# Reading a nanobody interface with a DUF6504 protein, edit by edit

Our target is a DUF6504 domain-containing protein from an unclassified Austwickia, and the sequence we use may be just one domain of it.

Here is the target: MRCMNEPIAVVLDEDVPVAFTWRGRSYVVREVLDHWRERRAWWRTALEAGDLVAEDLEERVWRVAASPGRALATGVYDLGRSRAWRLVRIAD

The site has two parts. One is a stretch of β-strands that mixes small hydrophobic side chains with polar and charged ones. The other is made of loops, chiefly one running through proline, glycine, arginine, alanine and leucine.

The binder is a nanobody of 112 residues, and it starts as: EVQLVESGGGLVQAGGSLRLSCVASGITFDLDYMAWYRQPPGNERDWVATIIRGKPYYADSVKGRFTVSRDNAKNTLYLQMNSLEPEDTATYYCWDWDYTIWGQGTLVTVSS

Residues are numbered sequentially along each chain, without an antibody numbering scheme. Nothing here is measured in a lab: every structure and every outcome is a computer prediction.

At the outset, the binder's CDR3 faces the loop, with W97, D98 and T100, while its W95 touches target S26. From CDR1, D30 pairs with target R70 and Y33 meets target V28. Along the strands, framework Y37 hydrogen bonds to target T21 and S26, framework W47 rests on target V11, and CDR2 reaches target V11, L12, D13 and V18.

We compare each variant with the parent sequence, meaning the best design up to that point. Edits are always in the binder.

## W95Q+W97V

We begin with two CDR3 edits, W95Q+W97V, which together are predicted to destabilize the complex severely. In the parent sequence, W95 lies against target S26. W97 spreads over target V28, R30, P68, G69 and R70, and hydrogen bonds to the backbones of S67 and R70. With both large rings gone, the binder has no reliable placement. This variant alone cannot tell us which loss matters.

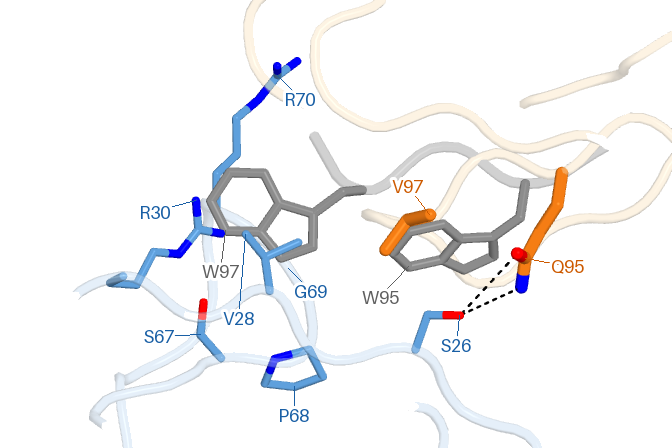
W95Q+W97V near target S26, V28, R30 and S67 to R70, with old side chains in gray, new ones in orange and target residues in blue. Only one of the repeated predictions is pictured each time, with dashes for its possible hydrogen bonds; the text goes by what most predictions agree on, which may be fewer bonds.

## W97I

W97I by itself is expected to hurt badly, so changing this one position is enough to leave the docking uncertain. Isoleucine is hydrophobic, but it is short and branched. It probably cannot span the surface from target V28 to the loop as the flat indole ring does.

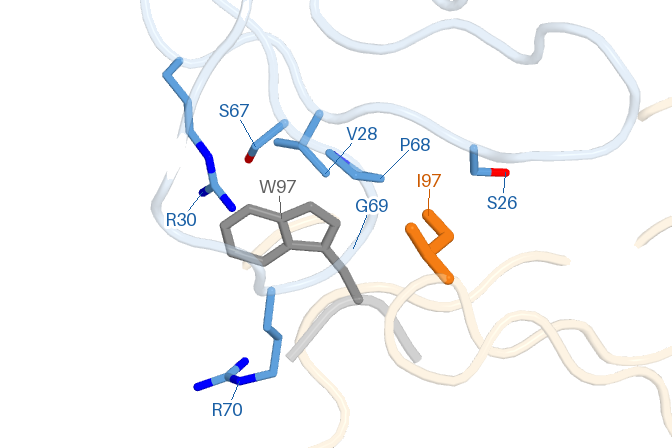
W97I with target V28, R30 and S67 to R70.

## W97H

With W97H, the prediction is again a strongly destabilized complex, and no trustworthy arrangement emerges. Histidine offers an aromatic ring and an NH donor, as tryptophan does. Its ring is much smaller, though, and likely covers too little of target V28 and P68.

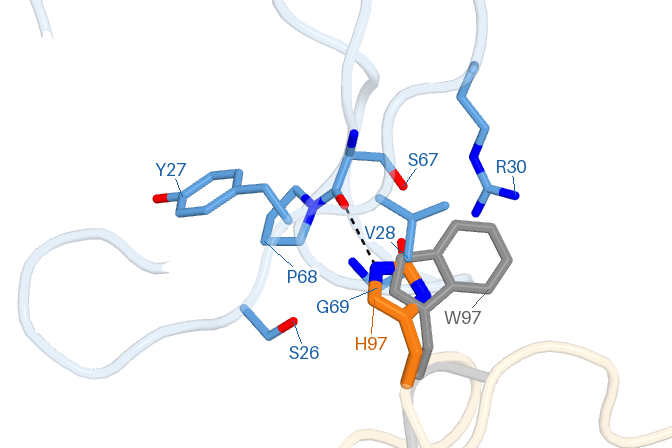
W97H with target V28, R30 and S67 to G69.

## W97Q

W97Q is also expected to hurt a great deal. In principle, glutamine could donate a hydrogen bond to the backbone of target S67, but a flexible amide is a poor substitute for a broad, rigid ring. The model cannot settle on where this binder sits.

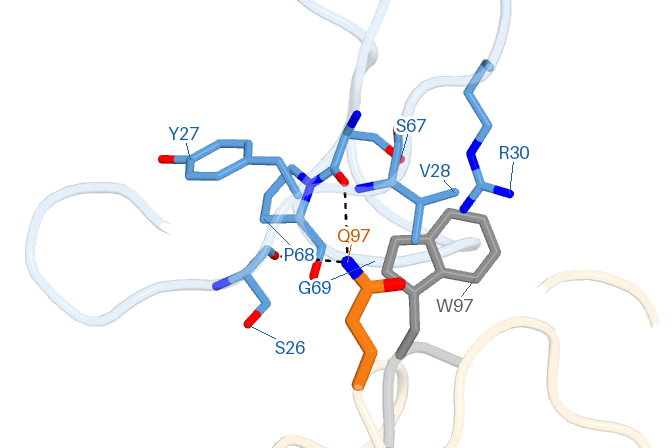
W97Q beside target V28, R30, S67 and P68.

## W97F

Phenylalanine, in W97F, is predicted to destabilize the complex sharply, leaving no dependable pose. Notice that this edit keeps an aromatic, hydrophobic face. What it gives up is some of tryptophan's area and the ring NH, the likely donor to target S67. Aromatic character alone seems insufficient.

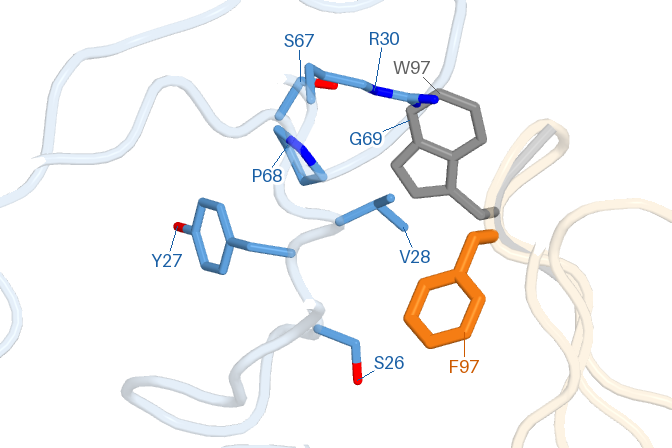
W97F among target V28, R30, S67, P68 and G69.

## Y33E

Over in CDR1, Y33E is expected to hurt, though less than the edits at 97. The tyrosine rests against target V28, and glutamate puts a charge where that ring meets a nonpolar side chain. That is a plausible mismatch, but the variant's placement is too uncertain for us to check it.

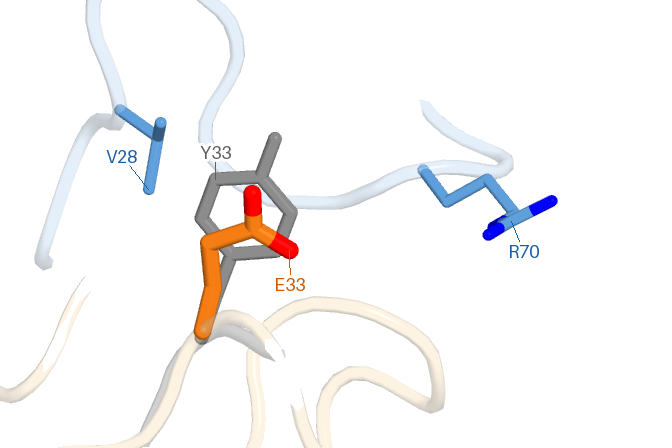
Y33E with target V28 and R70.

## W97L

For W97L, we expect a heavy loss of stability. Leucine branches farther from the backbone than isoleucine, yet it too yields no convincing complex. It presumably lacks the breadth to cover target V28 and the loop together, and its side chain cannot hydrogen bond.

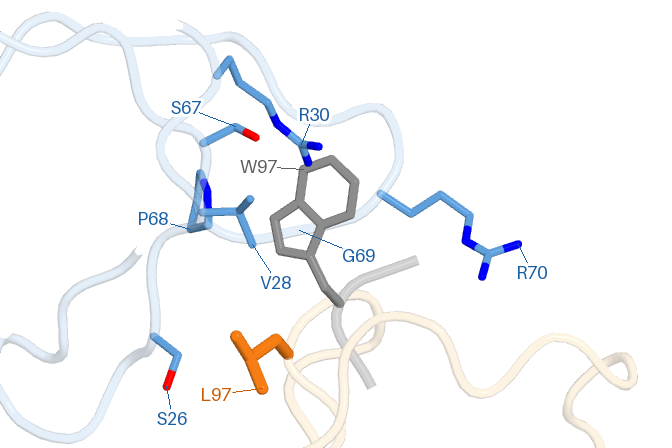
W97L near target V28, R30 and S67 to R70.

## D98S

D98S, next door in CDR3, is predicted to stabilize the complex. Aspartate forms a salt bridge with target R70, while serine stays against that arginine and makes a neutral hydrogen bond. Why would giving up a salt bridge help? Perhaps the pairing does not repay the cost of taking water away from a carboxylate, especially with binder D30 already engaging R70. We carry D98S forward into the parent sequence.

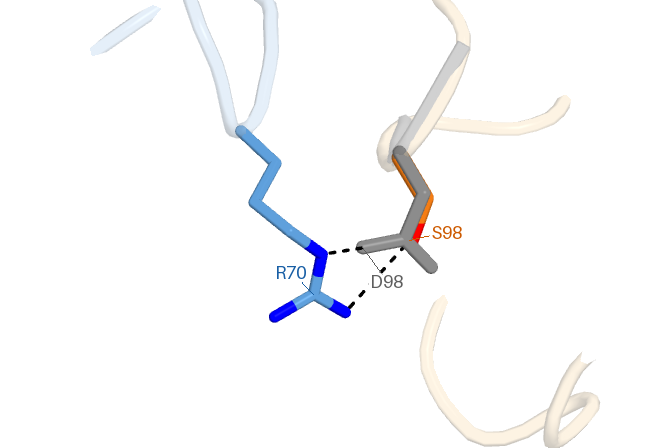
D98S beside target R70.

## W97F again

Repeated on the new parent sequence, W97F is still expected to hurt severely. The contacts of tryptophan with target V28, R30 and the loop again give way to an unresolved pose. Serine at 98 does not make up for the smaller ring.

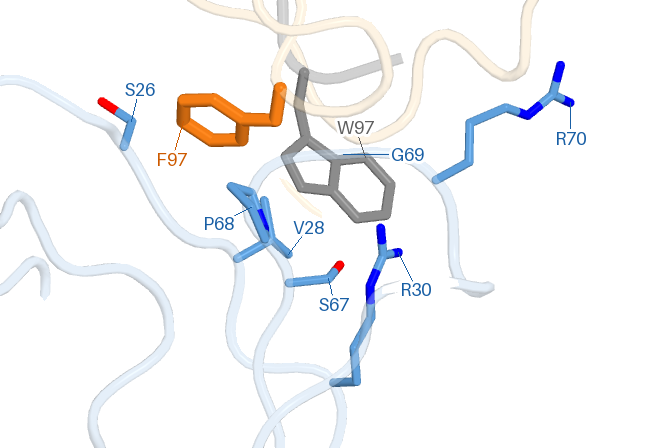
W97F, revisited, with target V28, R30 and S67 to R70.

## P56I

P56I, in CDR2, is expected to help. Neither proline nor isoleucine makes a persistent contact with the target. Elsewhere, binder Y33 even loses touch with target V28, and binder T100 with target G69, so the contacts do not explain the gain. Removing proline's backbone constraint may let CDR2 settle differently, but that is a guess. P56I joins the parent sequence.

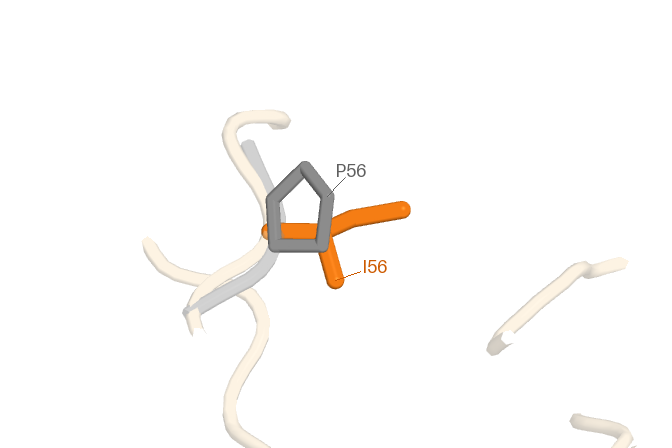
P56I, with no target residue close enough to be drawn.

## F29D+Y57I

The pair F29D+Y57I is predicted to stabilize the complex further. Position 29, in CDR1, has no lasting target contact before or after. At 57, in CDR2, tyrosine lies across target V11, L12, D13 and V18, whereas isoleucine sits on A9 and V11, small nonpolar partners that should suit it.

The whole binder shifts. Its Y33 regains target V28, and its D30 loses the salt bridge to target R70. Binder Y37 trades its earlier hydrogen bonds with target T21 and S26 for one to the S26 backbone, and leans on R25. We cannot yet divide the credit between the edits, and both go forward.

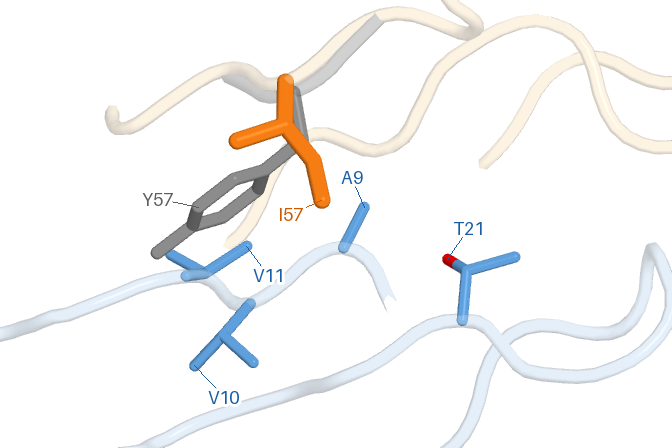
Y57I with target A9, V10, V11 and T21, the old binder laid onto the new pose.

## R53K

R53K leaves predicted stability essentially unchanged. In the current pose, this CDR2 arginine makes a salt bridge with target D13. Lysine keeps the charge but holds no regular contact, and binder Y37 also lets go of target R25. The salt bridge therefore looks dispensable. With nothing gained, the parent sequence keeps arginine.

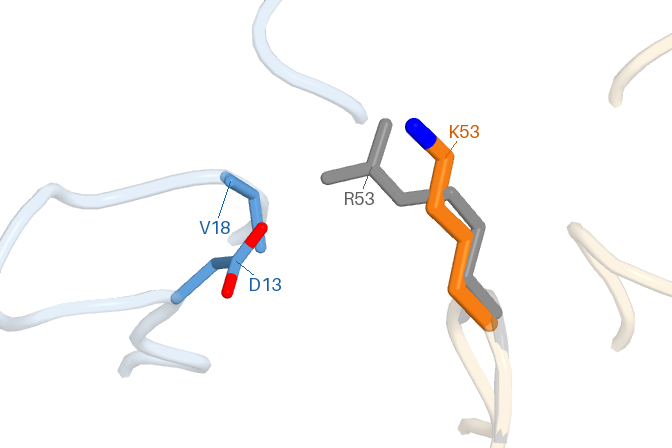
R53K with target D13 and V18.

## I57Y

Putting tyrosine back with I57Y is expected to hurt. The ring returns to target V11, L12, D13 and V18, and the pose shifts again. Binder Y37 recovers its old hydrogen bonds to target T21 and S26 but loses R25 and the bond to the S26 backbone, while binder W47 leaves target A9.

Because D29 stays in place, this variant isolates position 57. Isoleucine is favored even though tyrosine touches more of the target, probably because of how it lets the rest of the binder sit.

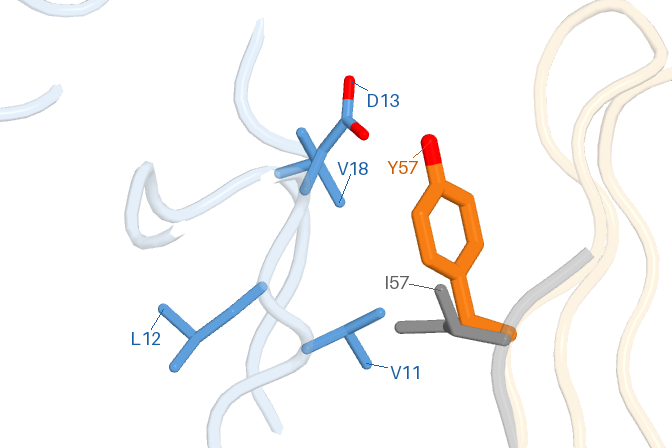
I57Y with target V11, L12, D13 and V18, the old binder laid onto the new pose.

## I57M+W95N

Together, I57M+W95N are expected to neither help nor hurt. Methionine keeps target A9 and V11 and extends to V10, A19, F20 and T21. Meanwhile, W95, which in the parent sequence rests on target P68 and hydrogen bonds to its backbone, becomes an asparagine with no sustained contact.

The binder moves, and its D29 and Y33 pick up polar contacts with target R70. Binder Y37 exchanges target R25 and the S26 backbone for the G24 backbone, where binder W47 loses its hydrogen bond. Gains may be offsetting losses, or both edits may be neutral. Neither is kept.

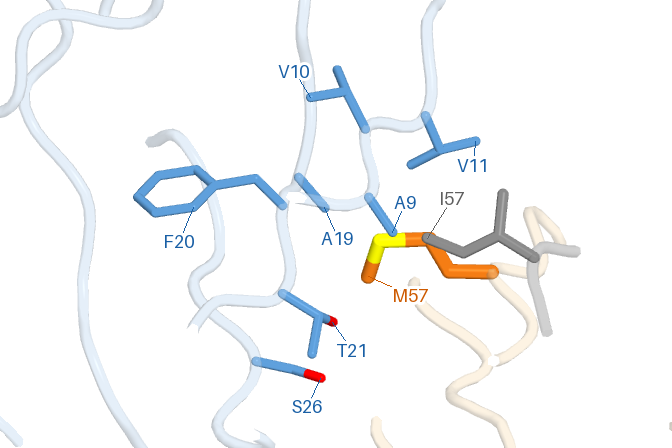
I57M with target A9 to V11 and A19 to T21.

## S98R

S98R makes no appreciable difference to predicted stability. Serine now holds target R70 through a backbone hydrogen bond, which arginine preserves while also lying against R70. Even a like charge is tolerated, which suggests that the backbone does the useful work here. Serine stays.

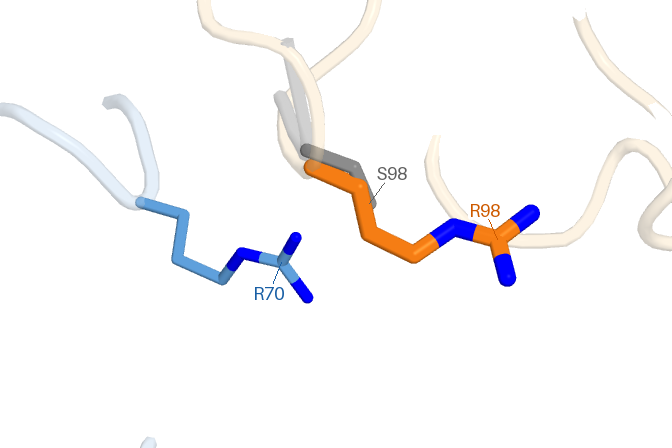
S98R next to target R70.

## W97Y

W97Y is predicted to destabilize the complex greatly, with no credible pose remaining. Tyrosine has both a ring and a hydrogen bond donor, but in a different geometry from tryptophan. Taking all the substitutions together, we can infer that the surface from target V28 and R30 to the loop needs the indole's particular size and shape.

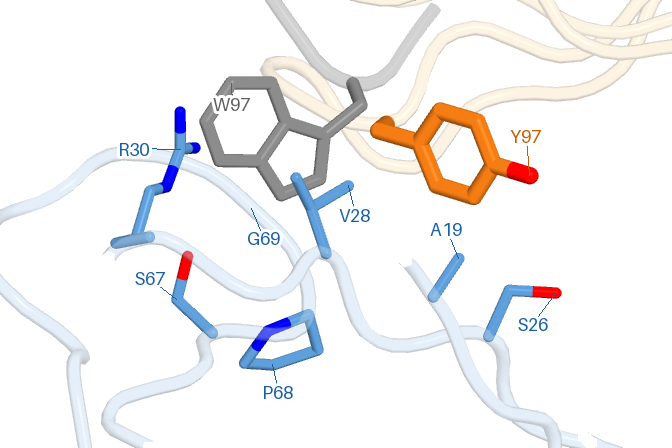
W97Y among target V28, R30 and S67 to G69.

## Y33I

We expect Y33I to hurt. Isoleucine still touches target V28, but binder W47 loses target A9, binder R53 loses its salt bridge to target D13, and binder I52 gains target V18. Since both glutamate and isoleucine fall short at 33, the tyrosine may help position the surrounding interface, beyond simply covering V28.

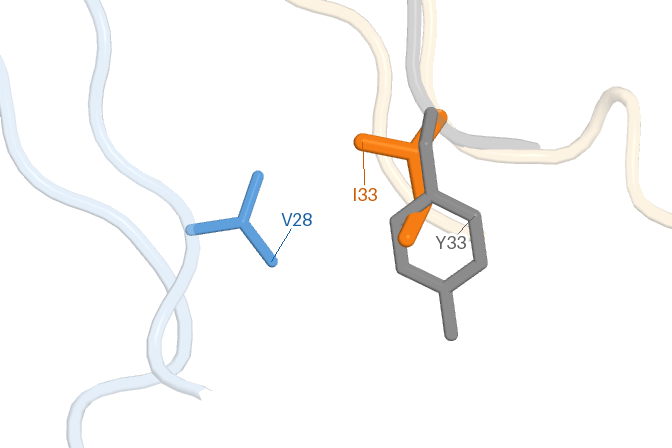
Y33I against target V28.

## S98N

S98N has little effect on predicted stability. Serine's backbone hydrogen bond to target R70 gives way to only a glancing contact, so even that bond seems optional. Serine, arginine and asparagine fare alike here, and the parent sequence stands.

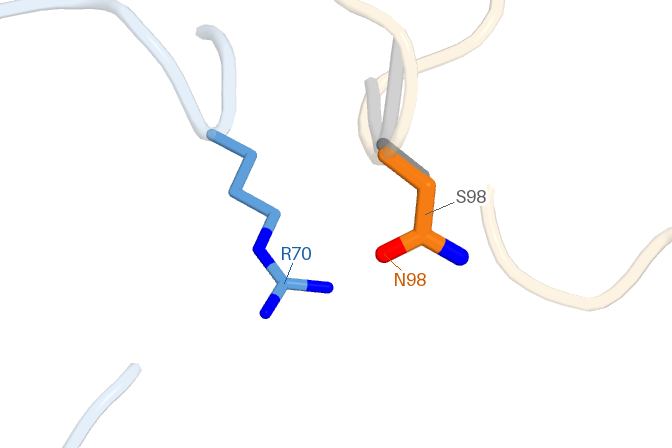
S98N near target R70.

## I57K

I57K is expected to hurt severely, and the binder no longer docks with any certainty. Isoleucine sits on target A9 and V11, and lysine would bring a charged amine to that nonpolar patch. Methionine, similarly long and flexible, is tolerated alongside W95N, so charge is the likelier problem.

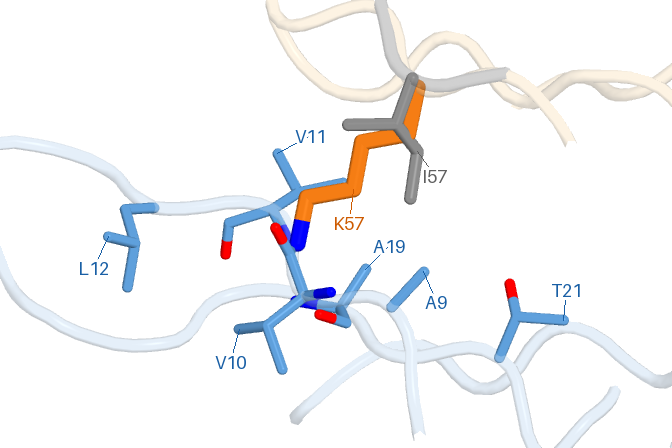
I57K with target A9 to L12, A19 and T21, the variant laid onto the earlier design's pose.

## The resulting design

The best design overall carries F29D+P56I+Y57I+D98S. It is predicted to form a far more stable complex than the starting nanobody, with a confidently modelled interface.

Its sequence is: EVQLVESGGGLVQAGGSLRLSCVASGITDDLDYMAWYRQPPGNERDWVATIIRGKIIYADSVKGRFTVSRDNAKNTLYLQMNSLEPEDTATYYCWDWSYTIWGQGTLVTVSS

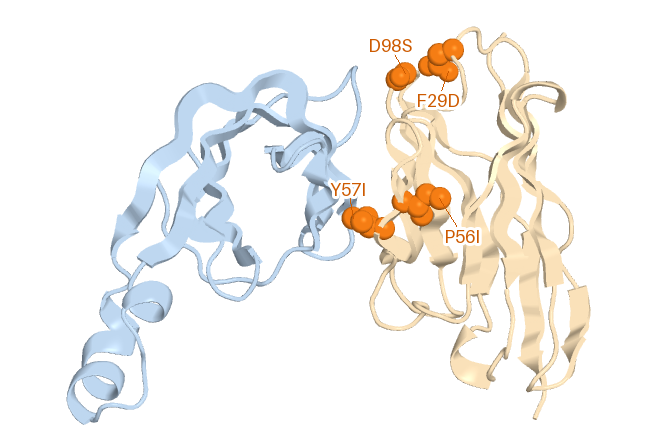
The whole final complex, with the target in pale blue, the binder in pale orange and the side chains that differ from the start as orange spheres.

## What this target asks of a binder

Above all, the predictions favor tryptophan at binder position 97, covering target V28, R30 and P68 to R70 and hydrogen bonding to the loop's backbone. Every replacement tried, aromatic ones included, is expected to hurt badly. Binder W95 and T100 add contacts along that loop, although W95 can be given up at no predicted net cost when methionine occupies 57.

On the strands, the predictions favor an aliphatic side chain at binder 57, against target A9 and V11. Tyrosine is less suitable there, and lysine is one to avoid. At binder 33, over target V28, they prefer tyrosine to glutamate or isoleucine. Framework Y37 and W47 meet the target around G24 to S26, but no variant tests them.

Away from direct contact, isoleucine is preferred to proline at binder 56, and D29 is carried along without a test of its own. Finally, the predictions give little reason to chase salt bridges. The one from binder R53 to target D13 appears expendable, and at binder 98 they favor serine over aspartate, with asparagine or arginine doing about as well as serine.